The target was a LOG family protein from Staphylococcaceae.

Target sequence: MELGQACIALPGGPGTLEEITEVISWTGVGKNDSPCIFYNINSYYHPMENMYDDMVKNGFLTITDREKTLFSNSLDSIEEFISNYEKPVVRSYK

Starting binder sequence: LRFENGVITIDIKTPETKARALRATRRIVREFIELVARGEITPEATDRAELDEDTLRVRWPPN

Structure prediction before any mutation:
């Protein structure tokens, strides 16, 4: 049962970052395929958004994996992101 | 539904489970925003908050 979860990080400290980035990292190695969201109130997580975009630019993160993480301050947008999320693992390997 | 270290983890395996989890998520986020706006909790409270699994509500520790 490695699929079927979503993670939403509220504004928090290093422990919050450790928790959600661990899930994101496991998704990148194929152990977990979970949509991850940073709840970006007052642009609190904007530096993290820039960092993940830079990871893609420098080849440390694929576009496909980057698209599994959303930065948003809108609960409606977060709901849409999670609702539109599919289980792509099998299709992704073909 | 799980809540640890300021991260909400929800079960989205089925449309029914997803809808229930999203409703709980909206409640948790709304409560967080309101409490922070009133000055009733600090950012550290995010790391110490506990989930009541029966009601799917988060217990936010005071300052």

All structures and binding outcomes were computed, and none were measured.

## Round 1

Mutating the binder's Phe3 to His and Asp11 to Glu gave much looser predicted binding. Phe3, on the first strand, had rested against target Leu10, while loop residue Asp11 only grazed target Gly4. The variant could not be placed reliably, so the cause remained uncertain.

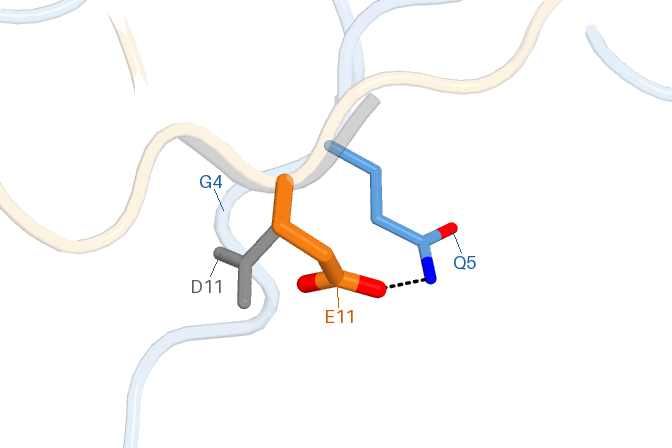
Asp11 to Glu near target Gly4 and Gln5, with the old side chain gray, the new one orange and target residues blue. Each close-up shows one of several predicted models, with close polar atoms joined by dashes; the text counts only contacts that most of the models share.

## Round 2

The variant with Ile8 to Phe and Asp11 to Asn was judged about equal to the starting design in predicted binding. On the second strand, Phe8 kept the backbone hydrogen bond to target Ile8 and added packing against target Ile8 and Leu10, without evident benefit. Asn11 still only grazed target Gly4.

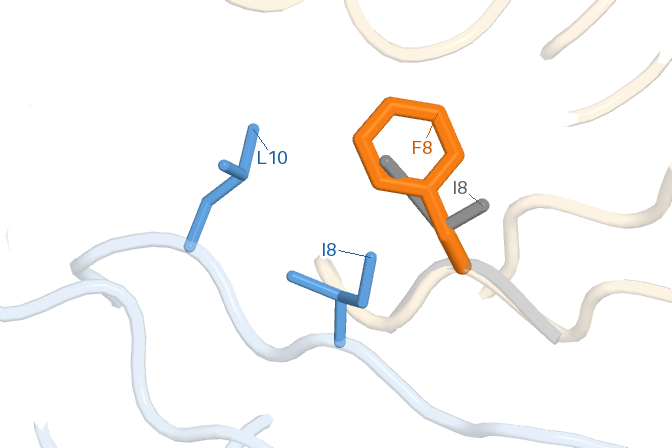
Binder Ile8 to Phe beside target Ile8 and Leu10.

## Round 3

The predicted effect of Glu4 to Trp, Arg26 to Gln and Asp47 to Ser was neutral. Trp4 replaced a like charge near target Glu19 with packing. However, Gln26 lost the salt bridges to target Asp76 and Glu79, and Ser47 lost the hydrogen bond to target Thr16. Gains and losses may have cancelled.

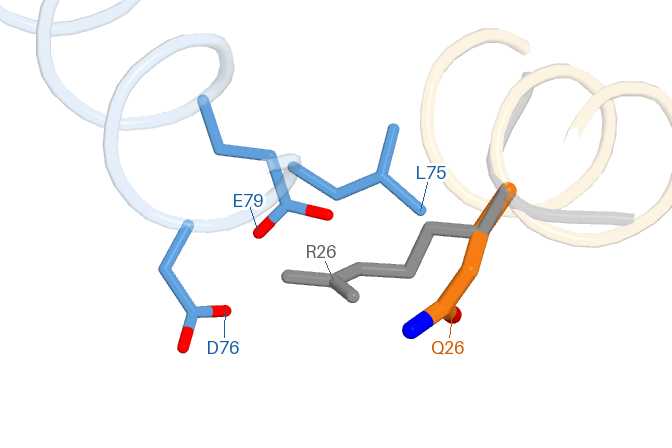
Arg26 to Gln beside target Leu75, Asp76 and Glu79.

## Round 4

Ile8 to Val and Arg26 to Gln appeared to leave modelled binding unchanged. Val8 preserved the backbone pairing, and Gln26, on the first helix, still lay against target Leu75. The missing salt bridges seemed dispensable, and the starting sequence remained the best design so far.

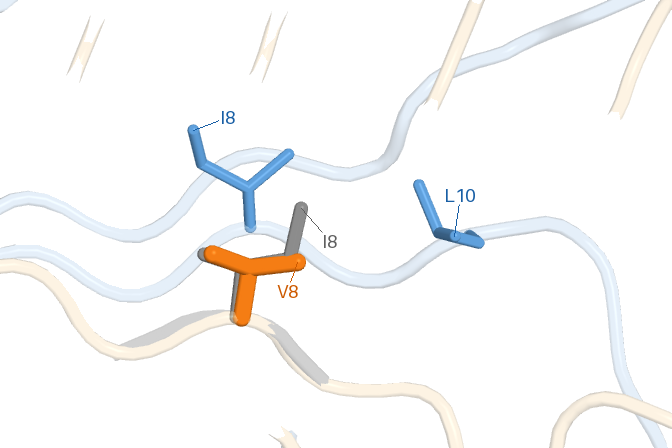
Binder Ile8 to Val beside target Ile8 and Leu10.

## Round 5

The model suggested that Ile12 to Asp, Arg30 to Glu and Asp47 to Glu raised affinity, and all three were carried forward. On the second helix, Glu47 kept the hydrogen bond to target Thr16 and added others to the backbone of target Gly13, Gly15 and Thr16. Its longer side chain plausibly brought the carboxylate within reach of this glycine-rich stretch.

Glu30 only brushed target Leu75, and Asp12 gave up a backbone bond to target Gly4 and packing that included target Ala6, Pro35 and Ile82. Glu47 was thus the likeliest contributor, although it was not tested alone.

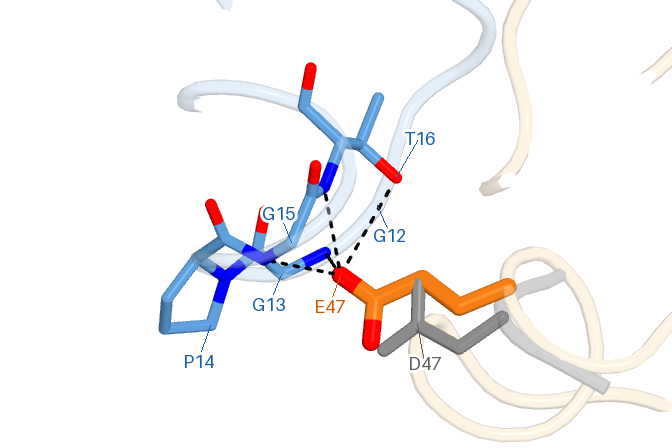
Asp47 to Glu beside target Gly12 through Thr16.

## Round 6

The binder bearing Phe3 to Glu and Glu47 to Asp was predicted to bind less well than the best design so far. Glu3 lost the hydrophobic contact with target Leu10, and the shorter Asp47 held target Thr16 but no longer reached Gly13 or Gly15. Either loss could have been responsible.

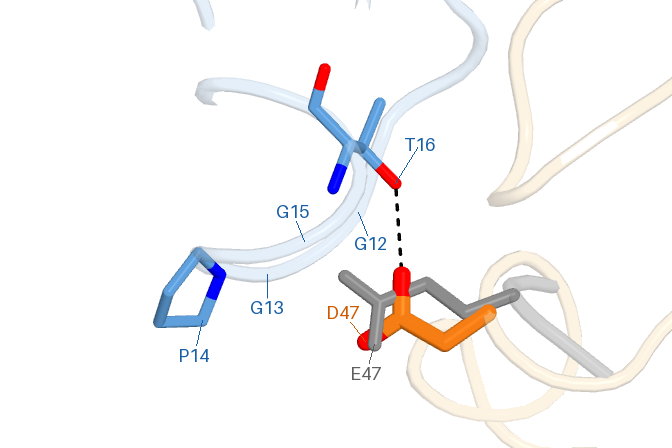
Glu47 to Asp beside target Gly12 through Thr16.

## Round 7

With Phe3 to Tyr and Arg26 to Lys, predicted binding held steady. Tyr3 touched target Leu10 only lightly, while Lys26 kept the salt bridge to target Glu79 but lost contact with Leu75 and Asp76. These conservative mutations seemed tolerated, but neither was kept.

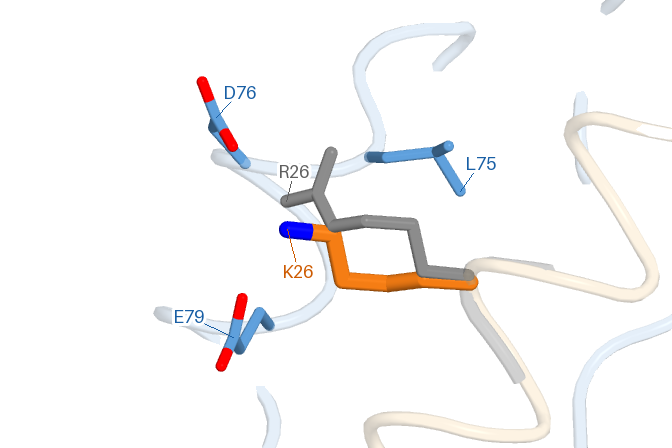
Arg26 to Lys beside target Leu75, Asp76 and Glu79.

## Round 8

The variant combining Lys18 to Ala, Val29 to Ile and Ile33 to Val was judged equivalent in predicted binding and was set aside. Ala18 lost a salt bridge to target Glu86. Ile29 still packed against target Tyr39 and Leu75, and Val33 against target Tyr39 and Ile41, suggesting that this hydrophobic patch accepted modest changes in size.

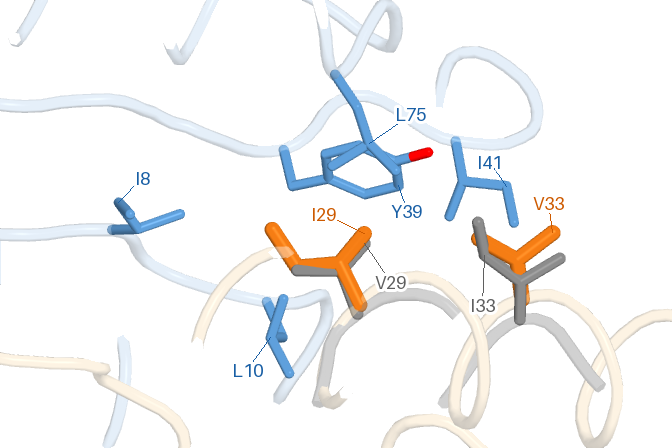
Val29 to Ile and Ile33 to Val beside target Tyr39, Ile41 and Leu75.

## Round 9

The computed effect of Val7 to Arg, Ile8 to Trp and Phe32 to Gln was strongly unfavorable. Val7 had packed against target Cys7, Ala9 and Glu19, binder Ile8 had paired with the target strand, and Phe32 had covered target Leu10 and Pro11. No dependable bound structure emerged, so crowding along the strand and lost aromatic packing were only possible explanations.

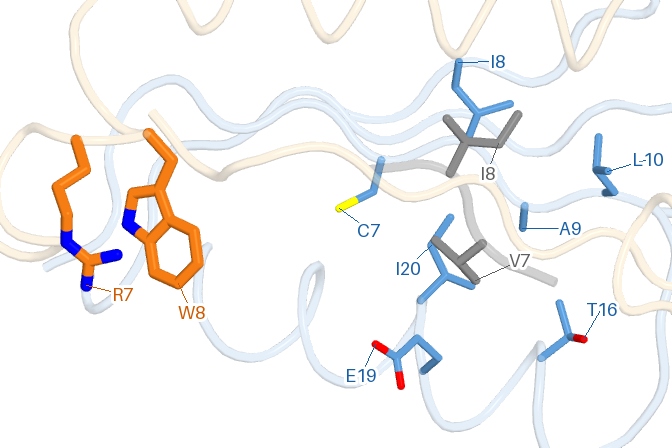
Binder Val7 to Arg and Ile8 to Trp, overlaid on the earlier pose near target Cys7 through Leu10 and Glu19.

## Round 10

Arg26 to Glu, Phe32 to Trp and Ile33 to Gln appeared to have little effect on predicted binding and were not kept. Glu26 lost the salt bridges but still met target Leu75, again suggesting that charge mattered little there. Trp32 contacted target Pro11 but not Leu10, while polar Gln33 left target Tyr39 and scarcely reached Ile41.

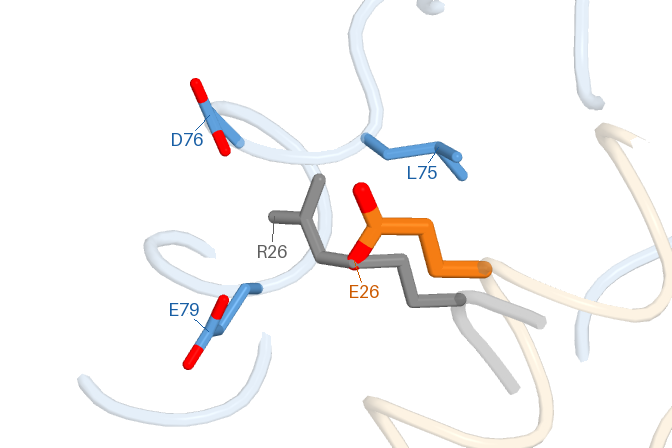
Arg26 to Glu beside target Leu75, Asp76 and Glu79.

## Round 11

The model suggested that Lys13 to Arg and Leu22 to Asn left affinity about where it was. Arg13 lost a hydrogen bond to the backbone of target Leu3, and Asn22 only skimmed target Glu79, where leucine had packed. Neither contact seemed essential, and neither mutation was retained.

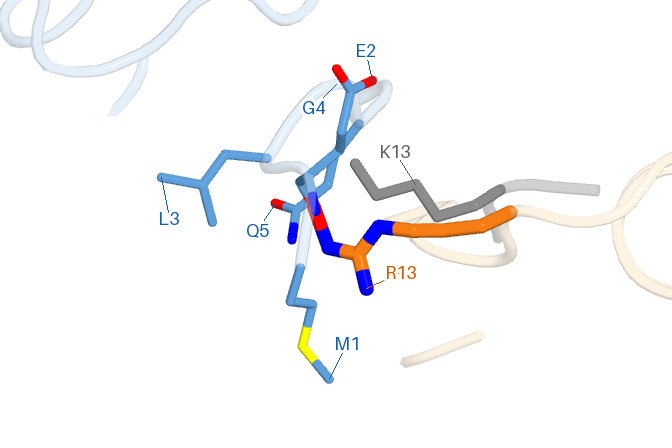
Lys13 to Arg near target Met1 through Gln5.

## Round 12

The binder bearing Lys13 to Ser was expected to bind about as well as the best design so far, which stayed in place. This single mutation also removed the bond to target Leu3, strengthening the inference that this loop contact contributed little.

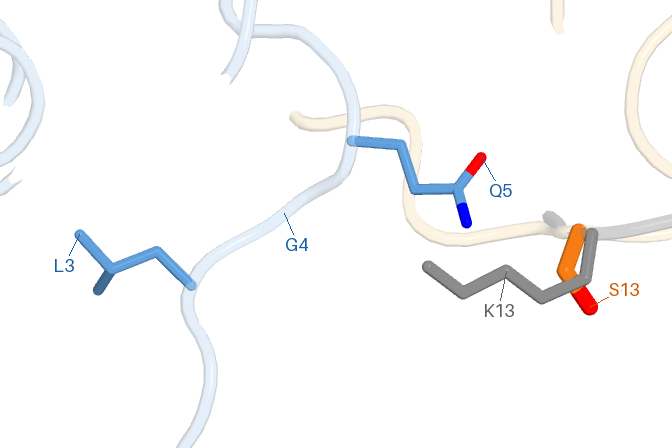
Lys13 to Ser near target Leu3, Gly4 and Gln5.

## Round 13

Introducing Phe32 to Trp and Ile33 to Val gave tighter predicted binding, and both were carried forward. Trp32 kept the contacts with target Leu10 and Pro11 and extended to Ile41, while Val33 maintained packing against target Tyr39 and Ile41.

Each mutation had appeared in an earlier neutral combination. The larger ring may have worked best beside a small hydrophobic neighbor, but neither could be credited alone.

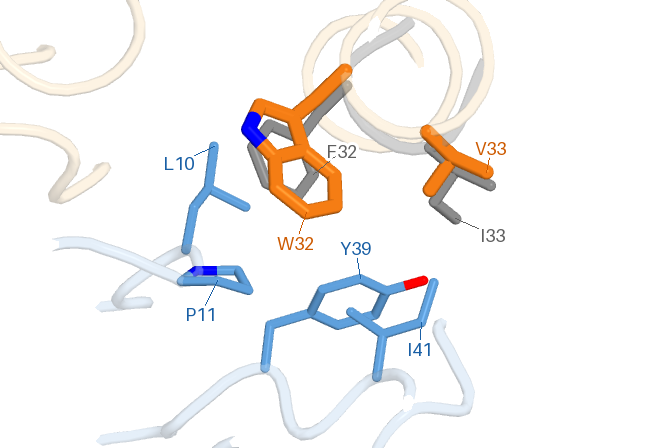
Phe32 to Trp and Ile33 to Val beside target Leu10, Pro11, Tyr39 and Ile41.

## Round 14

The variant with Ile10 to Leu and Glu47 to Pro was judged far worse in predicted binding. Leu10 kept its backbone pairing, although its packing shifted from target Ile8 to Ala6. Pro47 lost the hydrogen bonds to target Gly13 and Thr16. Proline lacks a carboxylate and can distort helices, making it the likelier cause.

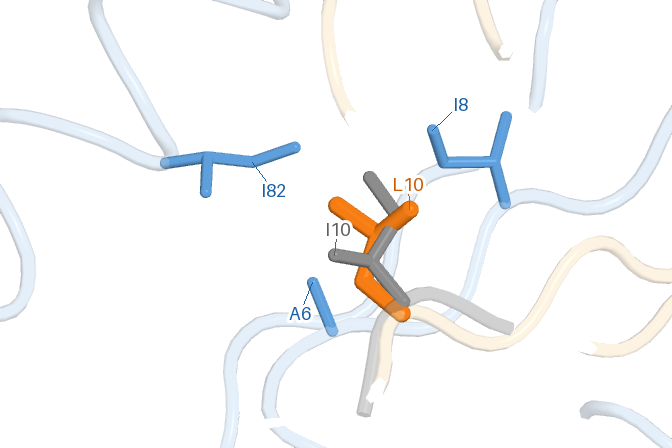
Ile10 to Leu beside target Ala6, Ile8 and Ile82.

## Round 15

The predicted effect of Arg2 to Asn and Val7 to Thr was unfavorable. Asn2 lost only a glancing contact with target Gln5. Val7 had packed against target Ala9, Thr16 and Glu19, whereas Thr7 retained only the last. Because threonine resembles valine in shape, its polar hydroxyl may have suited this site poorly.

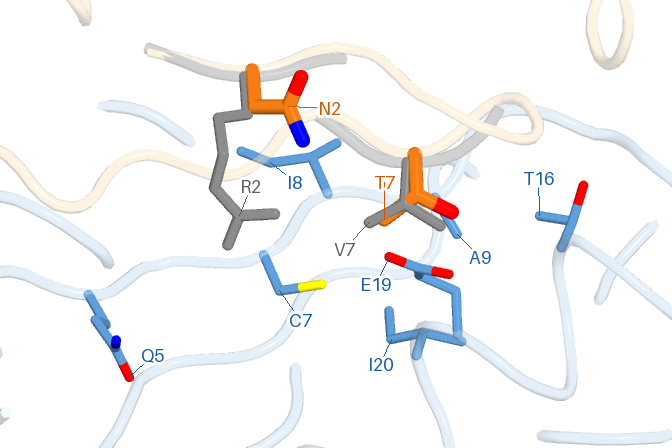
Val7 to Thr and Arg2 to Asn near target Gln5, Ala9, Thr16 and Glu19.

## Round 16

The model suggested that Thr46 to Ser left affinity higher than before, and it was kept. Both side chains packed against target Leu10 from the second helix, and binder Glu47 lost its bond to the backbone of target Thr16. The contacts did not explain the gain.

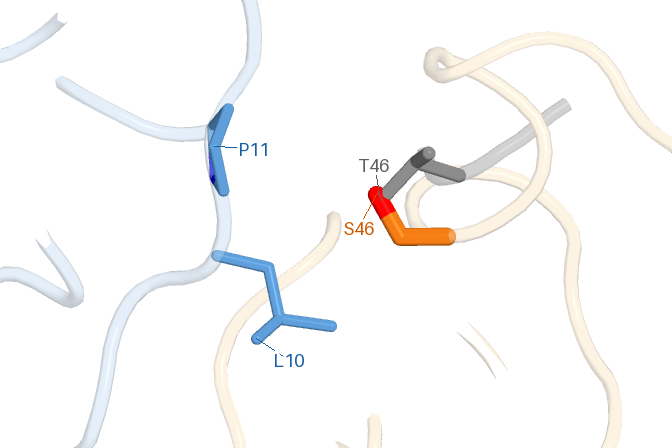
Thr46 to Ser beside target Leu10 and Pro11.

## The resulting design

The best design overall carried Ile12 to Asp, Arg30 to Glu, Phe32 to Trp, Ile33 to Val, Thr46 to Ser and Asp47 to Glu. Its interface was confidently modelled, and its predicted binding was far better than at the start.

Final binder sequence: LRFENGVITIDDKTPETKARALRATRRIVEEWVELVARGEITPEASERAELDEDTLRVRWPPN

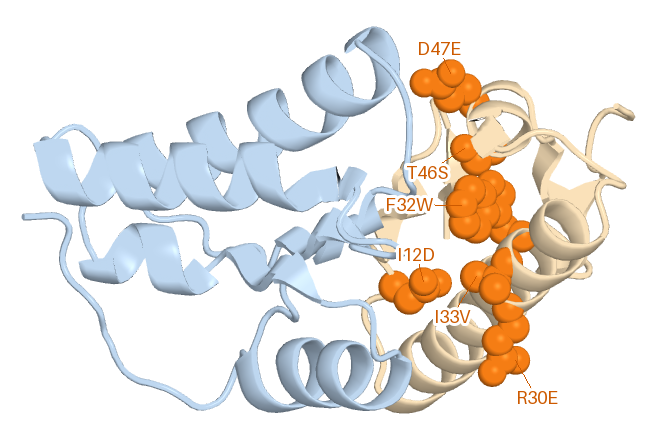
The final complex, with the target pale blue, the binder pale orange and the mutated side chains as orange spheres.

The predictions favored a binder whose Gly6, Ile8 and Ile10 paired by backbone with target Leu10, Ile8 and Ala6, supported by a small hydrophobic side chain at binder position 7 and Phe or Tyr at 3. On the first helix, they favored Trp32 with aliphatic residues at 29 and 33, covering target Leu10, Pro11, Tyr39, Ile41 and Leu75. On the second, they favored the small Ser46 and a Glu47 long enough to reach target Gly13 as well as Thr16.

Binder positions 13, 18, 22 and 26 tolerated change, and their salt bridges seemed optional. The choices to avoid were His or Glu at 3, polar or bulky residues at 7, and Asp or Pro at 47, although each of these warnings rested on mutations made in combination.